The target was an HTH MarR-type domain-containing protein from Rhodohalobacter.

Target sequence: MHTEANTFSRSVSKHFDSYFKEFGLATSYVEVLIYLKIQGPLIQKEIANHLQLDPSTITRFLKKLQKEGWVVKKKVDERTKIALNSKRAEEVTKLSELYINAEEALSEKLGDKYVETTEKLLRHGNSMFEEATES

Starting minibinder, 66 residues: MSFREQVYRQASLDLIEELARQAKPYLSESERAEFARKGRKMIDSSPNYSQFKRRVERLARRMTGQ

Computed backbone of the complex, before any changes:
């Protein structure tokens, strides 16, 4: 299980990463930007929870994204939230389209039924790991 | 809704908004609102983003006369 899961994950990451070379961003960073585009401003914890990232990892991601001008910190109701930099909004829209192109190319390569089934199985398995947080 | 589904929906809404904006020289505000309503119905009736994009772009061309 461990070897196959990691090998598949690396293959999928390599596939997606190739679509973002123009921007110098790995897929995980692109997913942060797209999630902020969808949800609007979020606290760091919300972003980390969505992507299942450790606190140290999300801190590094946001530091890089802020340094490169993709995100800004803003205060909303006494909270520091992370928001997209509005000056790069069109570039984030392009990243969303590239992400979709990568998804559709993956489905063509592996088959629509394969991707749909595998994604459902992975989502279910991930939820089984989260059940340990019920109390 | 999965992240993939959220990305598809948001990208579809963004495309509708951009096409409506581009239609401003050709369509009234009410005609652009009608375009947007029809475009939103195409999101759920299209099997994927590529087909949605072709359909909504065709609608924009028909309504603007381009």
């Amino acid at each position: 299980m461990h070897t196959e899961a990691n090998t598949f994950s690396r293959s999928v990451s390599k596939h997606f990463d190739s679509y973002f070379k123009e921007f110098g961003l790995a897929t995980s960073y692109v997913e942060v930007l797209i999630y902020l585009k969808i949800q609007g401003p979020l606290i760091q914890k919300e972003i980390a929870n969505h992507l299942q990232l450790d606190p140290s990892t999300i801190t590094r991601f946001l530091k890089k994204l802020q340094k490169e001008g993709w995100v800004v910190k803003k205060k909303v109701d006494e909270r520091t939230k992370i928001a997209l930099n509005s000056k790069r909004a069109e570039e984030v829209t392009k990243l969303s389209e590239l992400y979709i192109n990568a998804e559709e190319a993956l489905s063509e390569k592996l088959g629509d039924k394969y991707v749909e089934t595998t994604e459902k199985l992975l989502r279910h398995g991930n939820s089984m790991f989260e059940e340990a947080t019920e109390s | 809704m999965s992240f993939r589904e959220q990305v598809y929906r948001q990208a579809s809404l963004d495309l509708i908004e951009e096409l409506a904006r581009q239609a401003k020289p050709y369509l009234s505000e009410s005609e652009r609102a009608e375009f947007a309503r029809k475009g939103r119905k195409m999101i759920d009736s299209s099997p994927n983003y590529s087909q949605f994009k072709r359909r909504v772009e065709r609608l924009a061309r028909r309504m603007t006369g381009q």

The site lay on the target's helices, where nonpolar and aromatic residues (I34, Y35, I38, Y99, I100) were flanked by charged ones (E31, K37, E103, E104, E119). The starting binder met it with helices 1 and 3. All structures and outcomes here came from computation, with nothing measured at the bench. Each design was built on and compared with the template, the best sequence up to that point. Mutations always refer to the binder.

## Design 1: F3I, R4Y, S50Y

In helix 1, F3 lay against the target's E31, I34, Y35, H50 and Y99, while R4 touched E103 and formed a salt bridge with E119. In helix 3, S50 hydrogen-bonded to target E104 through both backbone and side chain. The variant's predicted binding was judged worse than the template's.

I3 reached only E31, L51 and Y99 on the target. Y4 gained packing and a hydrogen bond to E104 but gave up the salt bridge, and Y50 kept just the backbone bond. Losing the ring at position 3 or the charge at position 4 could each explain the decline. The starting sequence remained the template.

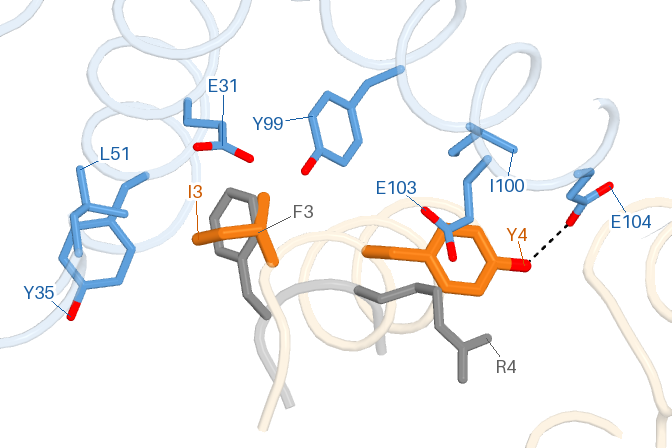
F3I and R4Y, with old side chains in gray, new ones in orange and target residues, including Y35, Y99 and E104, in blue. Only one of the repeated predictions is pictured each time, with dashes for its possible hydrogen bonds; the discussion ignores those that don't recur across predictions.

## Design 2: Y8F

Y8, in helix 1, rested against target I100 and E103. With Y8F, the binder was predicted to bind better than the template.

F8 kept I100 and no longer touched E103, while the binder's V7 gained contact with target Y99. Removing the hydroxyl probably left a ring better suited to the nonpolar surface at I100. This became the template.

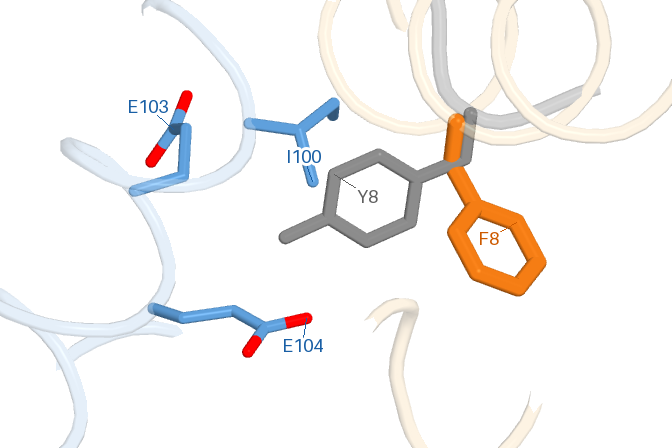
Y8F beside target I100, E103 and E104.

## Design 3: S2T, F3W, Q10E

S2, in the N-terminal loop, grazed target R123. F3 sat among the residues around target Y35 and Y99, and Q10, further along helix 1, leaned on I38. The combination was a likely improvement in modelled binding.

W3 kept the phenylalanine's partners, added I38 and hydrogen-bonded to Y99, as an indole can and a phenyl ring cannot. E10 retained I38 and formed a salt bridge with target K37, while T2 stayed marginal. Both the larger ring and the new charge pair were plausible contributors, though neither was tested alone. All three mutations were carried forward.

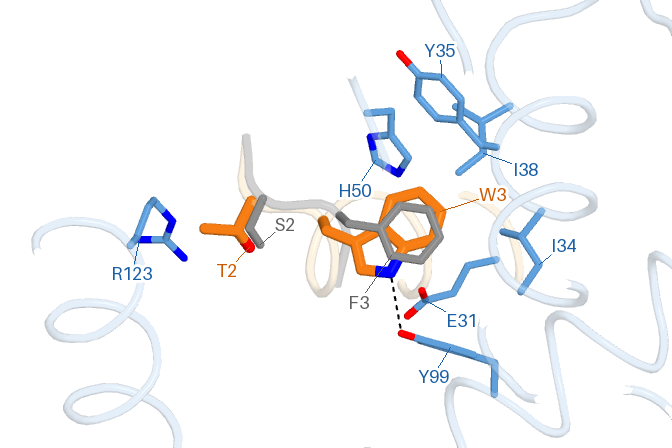
F3W and S2T, with target residues including Y35, I38, Y99 and R123.

## Design 4: Q6N, V7F, A11S

In helix 1, Q6 brushed target I38 and Q39, V7 fitted against I34 and Y99, and A11 lightly touched S96 and I100. Introducing these mutations sharply decreased the predicted affinity.

N6 and S11 remained peripheral. F7 spread onto target I38, S96 and I100, but the binder shifted, and W3 lost I38, H50 and its hydrogen bond to Y99. The phenyl ring may have been too bulky to share the surface with W3. The template was kept.

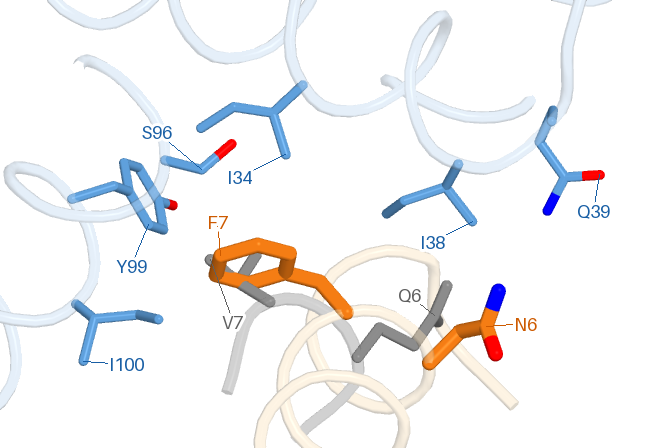
V7F and Q6N near target I34, I38, Q39 and Y99.

## Design 5: G39A, S50A, M63R

G39 in helix 2 and M63 in helix 3 had no persistent target contacts, whereas S50 hydrogen-bonded to target E104. The models marked this variant as probably a better binder.

A50 kept the backbone bond without the hydroxyl, A39 and R63 stayed off the interface, and the binder's R4 gained a salt bridge with target E103. Alanine favors helices more than glycine or serine does, so a steadier fold may have helped, though no single mutation could be credited. This became the template.

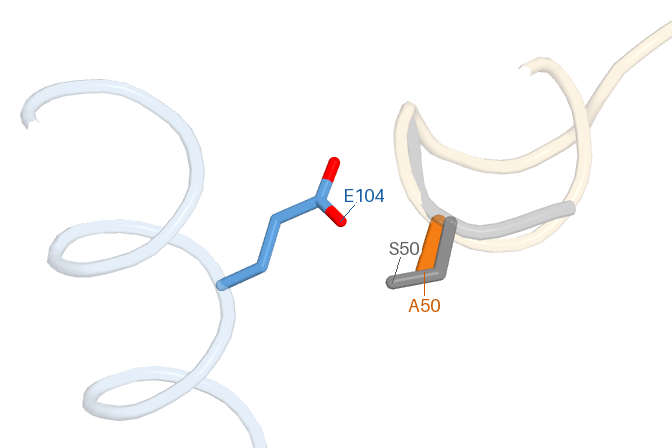
S50A beside target E104.

## Design 6: D14G

D14, in helix 1, formed a salt bridge with target K37 and touched T93. With D14G, predicted binding held roughly steady.

G14 only skimmed T93, and the binder's W3 and V7 lost I38 and I34, respectively. However, its A11 settled against target S96 and its R21 paired with E90. Those gains may have offset the losses, and E10 was still available to K37. The template kept D14.

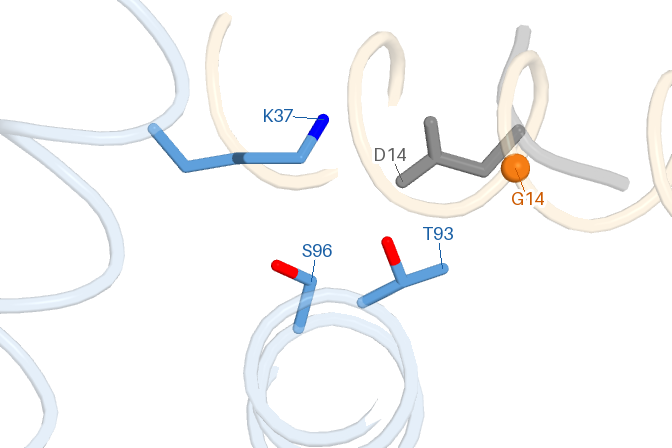
D14G near target K37, T93 and S96.

## Design 7: K24E, S30A, Q51E

These positions, in helices 1, 2 and 3 respectively, made no lasting contact with the target. The variant's computed binding was judged about equivalent to the template's.

The replacements also stayed clear of the target, which probably explained why the added negative charge mattered little. None was adopted.

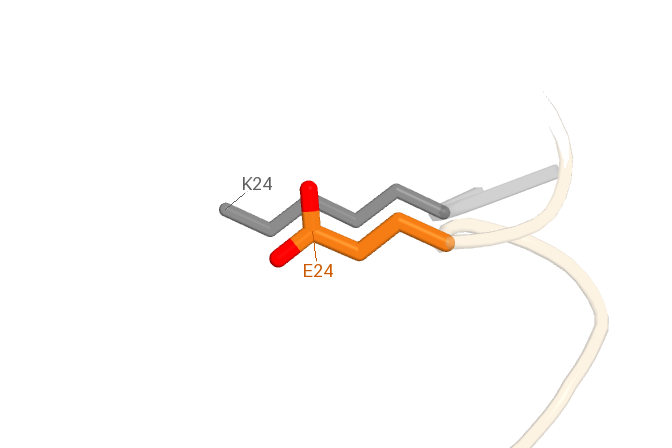
K24E, with no target residue close enough to draw.

## Design 8: I43V, S45A, F52A

I43 and S45 in helix 2 and F52 in helix 3 all lay off the interface. With these mutations, the binder was expected to be on par with the template.

The smaller side chains made no new target contacts. Trimming large hydrophobic residues can weaken a fold, but no such cost showed in predicted binding. The template stood.

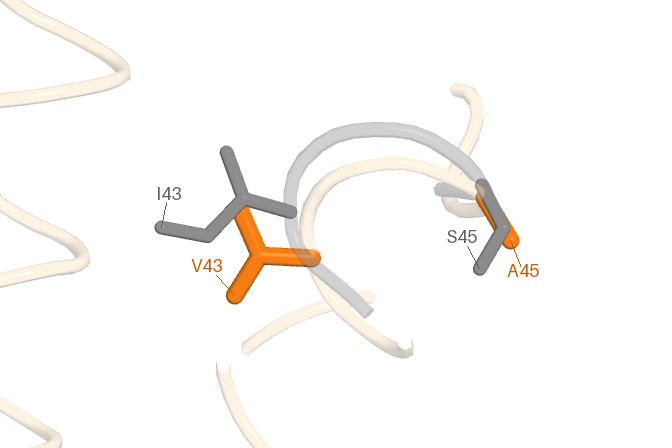
I43V and S45A, with no target residue near enough to show.

## Design 9: Q6I, D14G, E18L

Along helix 1, Q6 skirted target I38 and Q39, D14 engaged K37 and T93, and E18 had no regular partner. The set was a likely setback for predicted binding.

I6 reached target Y35 and L18 grazed E90, while G14 lost the salt bridge. Despite some new packing elsewhere, the binder's W3, F8 and N48 lost I38, I100 and E104, respectively. Because D14G alone had been about neutral, the cost probably came from Q6I, E18L or the combination. The design was dropped.

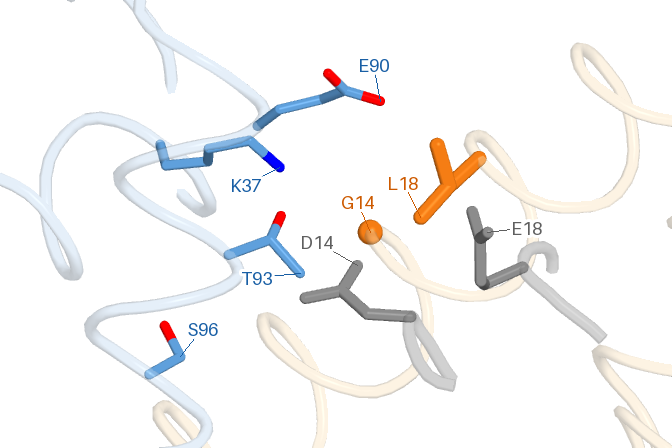
D14G and E18L near target K37, E90, T93 and S96.

## Design 10: W3I, F8Y, Y49E

W3 spanned the target surface from E31 to Y99, and F8 covered I100. Y49, in helix 3, lay against target E97 and I100, hydrogen-bonded to E97 and made a backbone bond to E104. Introducing these mutations greatly decreased the expected affinity.

The binder could not be placed reliably, so its new contacts were unknown. The mutations removed two aromatic rings, undid the favorable Y8F and put an acid where it might repel E97 and E104. Any of these could have contributed, and none was kept.

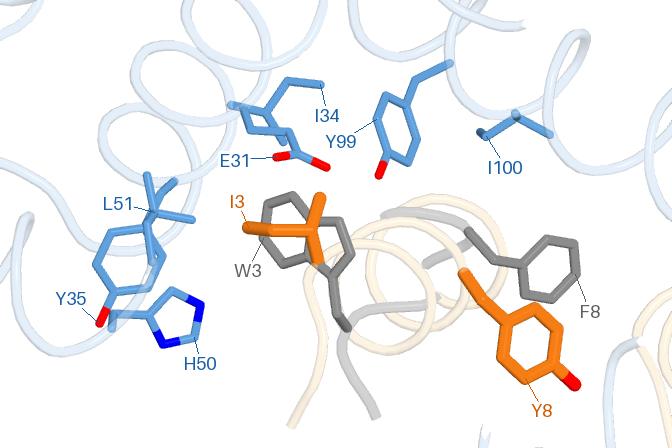
W3I and F8Y, with target residues including Y35, H50, Y99 and I100.

## Design 11: R21S, N48V, K53R

R21 in helix 1 had no stable target contact. N48, in the loop before helix 3, touched target E104, and K53 in helix 3 formed a salt bridge with E97. The models flagged this as probably a far worse binder.

No dependable binding geometry emerged. Asparagine often caps the start of a helix, which valine cannot do, so N48V may have unsettled helix 3. K53R preserved the charge but changed its reach. The cause remained unresolved, and the template was retained.

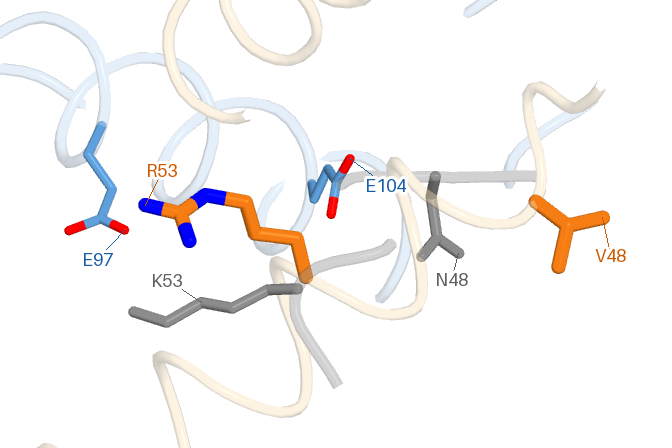
K53R and N48V laid onto the earlier design's pose, near target E97 and E104.

## Design 12: V7A, Y49F, K53I

V7 contacted target I34 and Y99, while Y49 and K53 held E97 through a hydrogen bond and a salt bridge. Predicted binding deteriorated steeply against the template.

The binder's position was uncertain. Neither F49 nor I53 could offer a polar side chain to E97, and alanine would fill less space at position 7, so both helices may have lost their grip. The design was set aside.

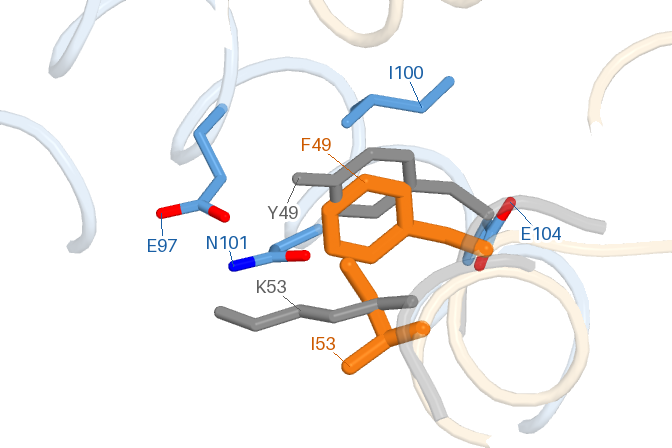
Y49F and K53I laid onto the earlier design's pose, with target E97, I100, N101 and E104.

## Design 13: Q6W, E10S, D14N

In helix 1, Q6 lay at the edge of target I38 and Q39, and E10 and D14 both formed salt bridges with K37. The variant's modelled binding was judged much worse.

W6 pressed against I38 and Q39, S10 kept I38 and N14 kept T93, but K37 lost both acidic partners. The binder's W3, V7 and F8 also lost hydrophobic contacts. Removing both charges may have been costlier than removing D14 alone, although the bulky W6 could also have interfered. The template was unchanged.

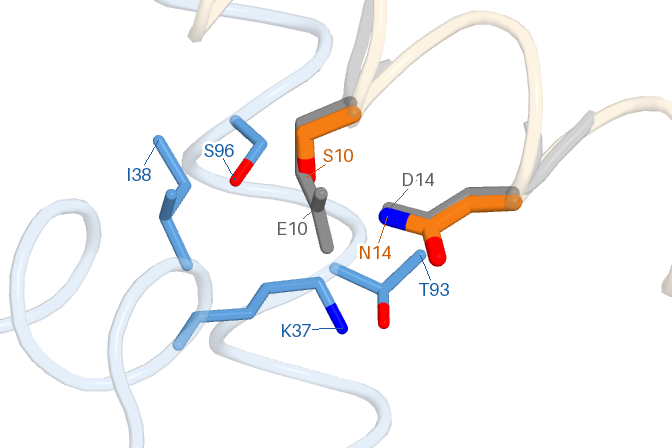
E10S and D14N near target K37, I38, T93 and S96.

## Design 14: K24E

K24, in helix 1, had no consistent contact with the target. With K24E alone, the binder was predicted to be about level with the template.

E24 likewise found no partner. As in design 7, charge at this position seemed unimportant, and K24 stayed.

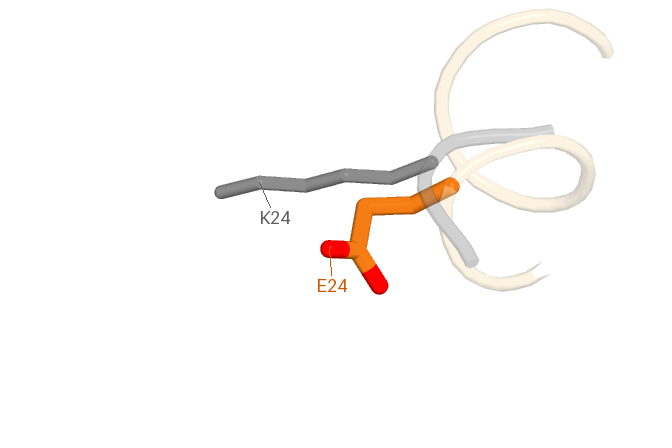
K24E, with no target residue within drawing range.

## Design 15: R4N, V7Q, D14S

In helix 1, R4 formed salt bridges with target E103 and E119, V7 met I34 and Y99, and D14 paired with K37. Together, the mutations were likely a major setback in computed binding.

The prediction gave no trustworthy arrangement of the complex. N4 and S14 could not form salt bridges, and Q7 brought a polar amide to a hydrophobic spot. Given the tolerance for D14G, positions 4 and 7 were the stronger suspects. Nothing was carried forward.

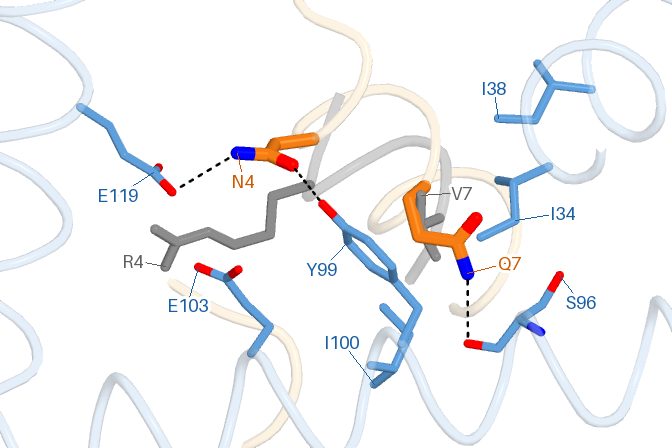
V7Q and R4N, with target residues including I34, Y99, E103 and E119.

## Design 16: Q6S, D14I, Y49R

Q6 made glancing contact with target I38 and Q39, D14 met K37 and T93, and Y49 engaged E97, I100 and E104. Introducing these mutations lowered the predicted affinity by a wide margin.

The binder moved. S6 left the interface, I14 lay broadly across target I34, K37, I38, T93 and S96, and R49 paired with E103 and E119, formerly R4's partners. Meanwhile, W3 lost I34, Y35 and I38. The new contacts apparently could not make up for displacing the tryptophan, and the template was kept.

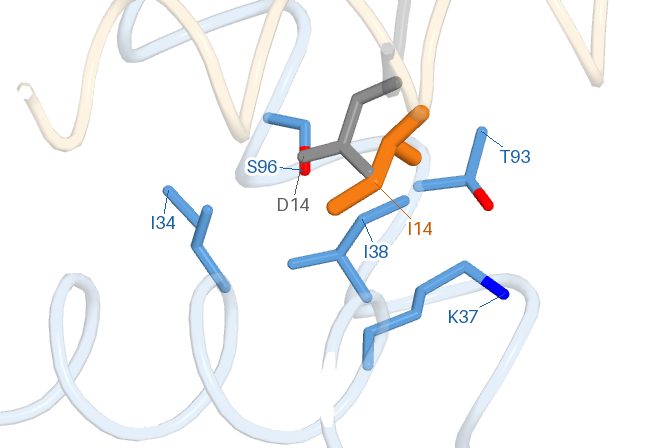
D14I, with the old binder laid onto the new pose, near target I34, K37, I38, T93 and S96.

## Design 17: V7A, E17N, N48R

In helix 1, V7 sat against target I34 and Y99, and E17 had no settled partner. The loop residue N48 touched target E104. The models rated this as probably a much poorer binder.

The binding mode could not be resolved. The variant shared V7A with design 12 and the loss of N48 with design 11, which suggested that these positions mattered without isolating either. It was not adopted.

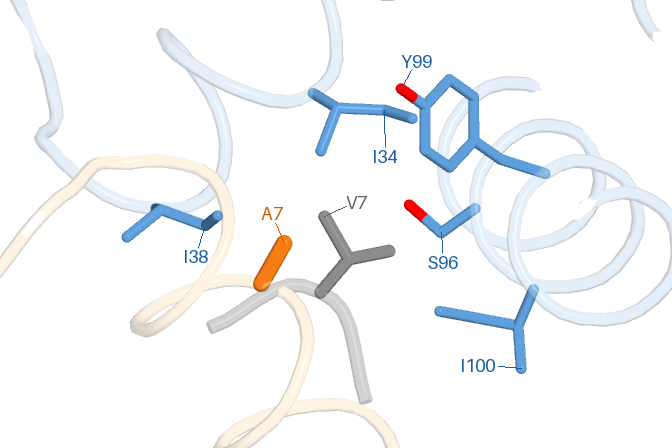
V7A among target I34, I38, S96, Y99 and I100.

## Final design

The best overall was design 5, carrying S2T, F3W, Y8F, Q10E, G39A, S50A and M63R. Its predicted binding was far better than the starting binder's, and its interface was modelled with confidence.

Final sequence: MTWREQVFREASLDLIEELARQAKPYLSESERAEFARKARKMIDSSPNYAQFKRRVERLARRRTGQ

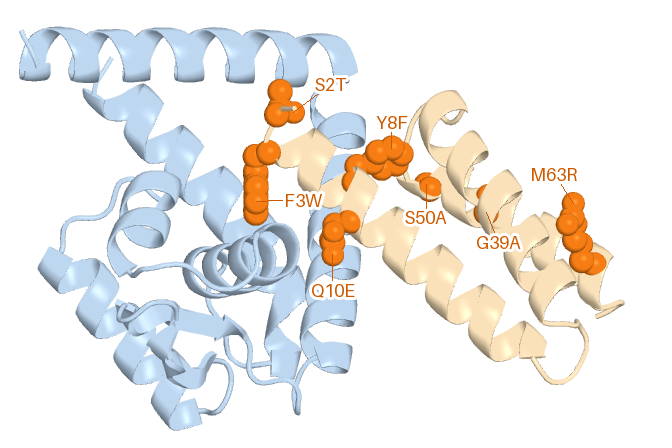
The whole final complex, with the target in pale blue, the binder in pale orange and side chains that differ from the start as orange spheres.

## What the target wants

The predictions favored a hydrophobic center on binder helix 1: a large aromatic W3 against target I34, Y35, I38, H50 and Y99, a compact V7 against I34 and Y99, and F8 on I100. Only the preference at position 8 was shown by a single mutation, and the others were inferred from combinations.

Around that center, they favored complementary charges, with binder R4 facing target E103 and E119, K53 facing E97, and E10 and D14 facing K37. D14 alone was dispensable. At the start of helix 3, the favored arrangement had N48 against target E104, Y49 covering I100 and hydrogen-bonding to E97, and a small residue at position 50, whose backbone sufficed to bind E104.

The predictions argued against combinations that removed the ring at position 3, made position 7 smaller, bulkier or polar, replaced N48 or Y49, or left K37 or E97 without polar partners. New contacts did not pay when they came with the loss of W3's packing.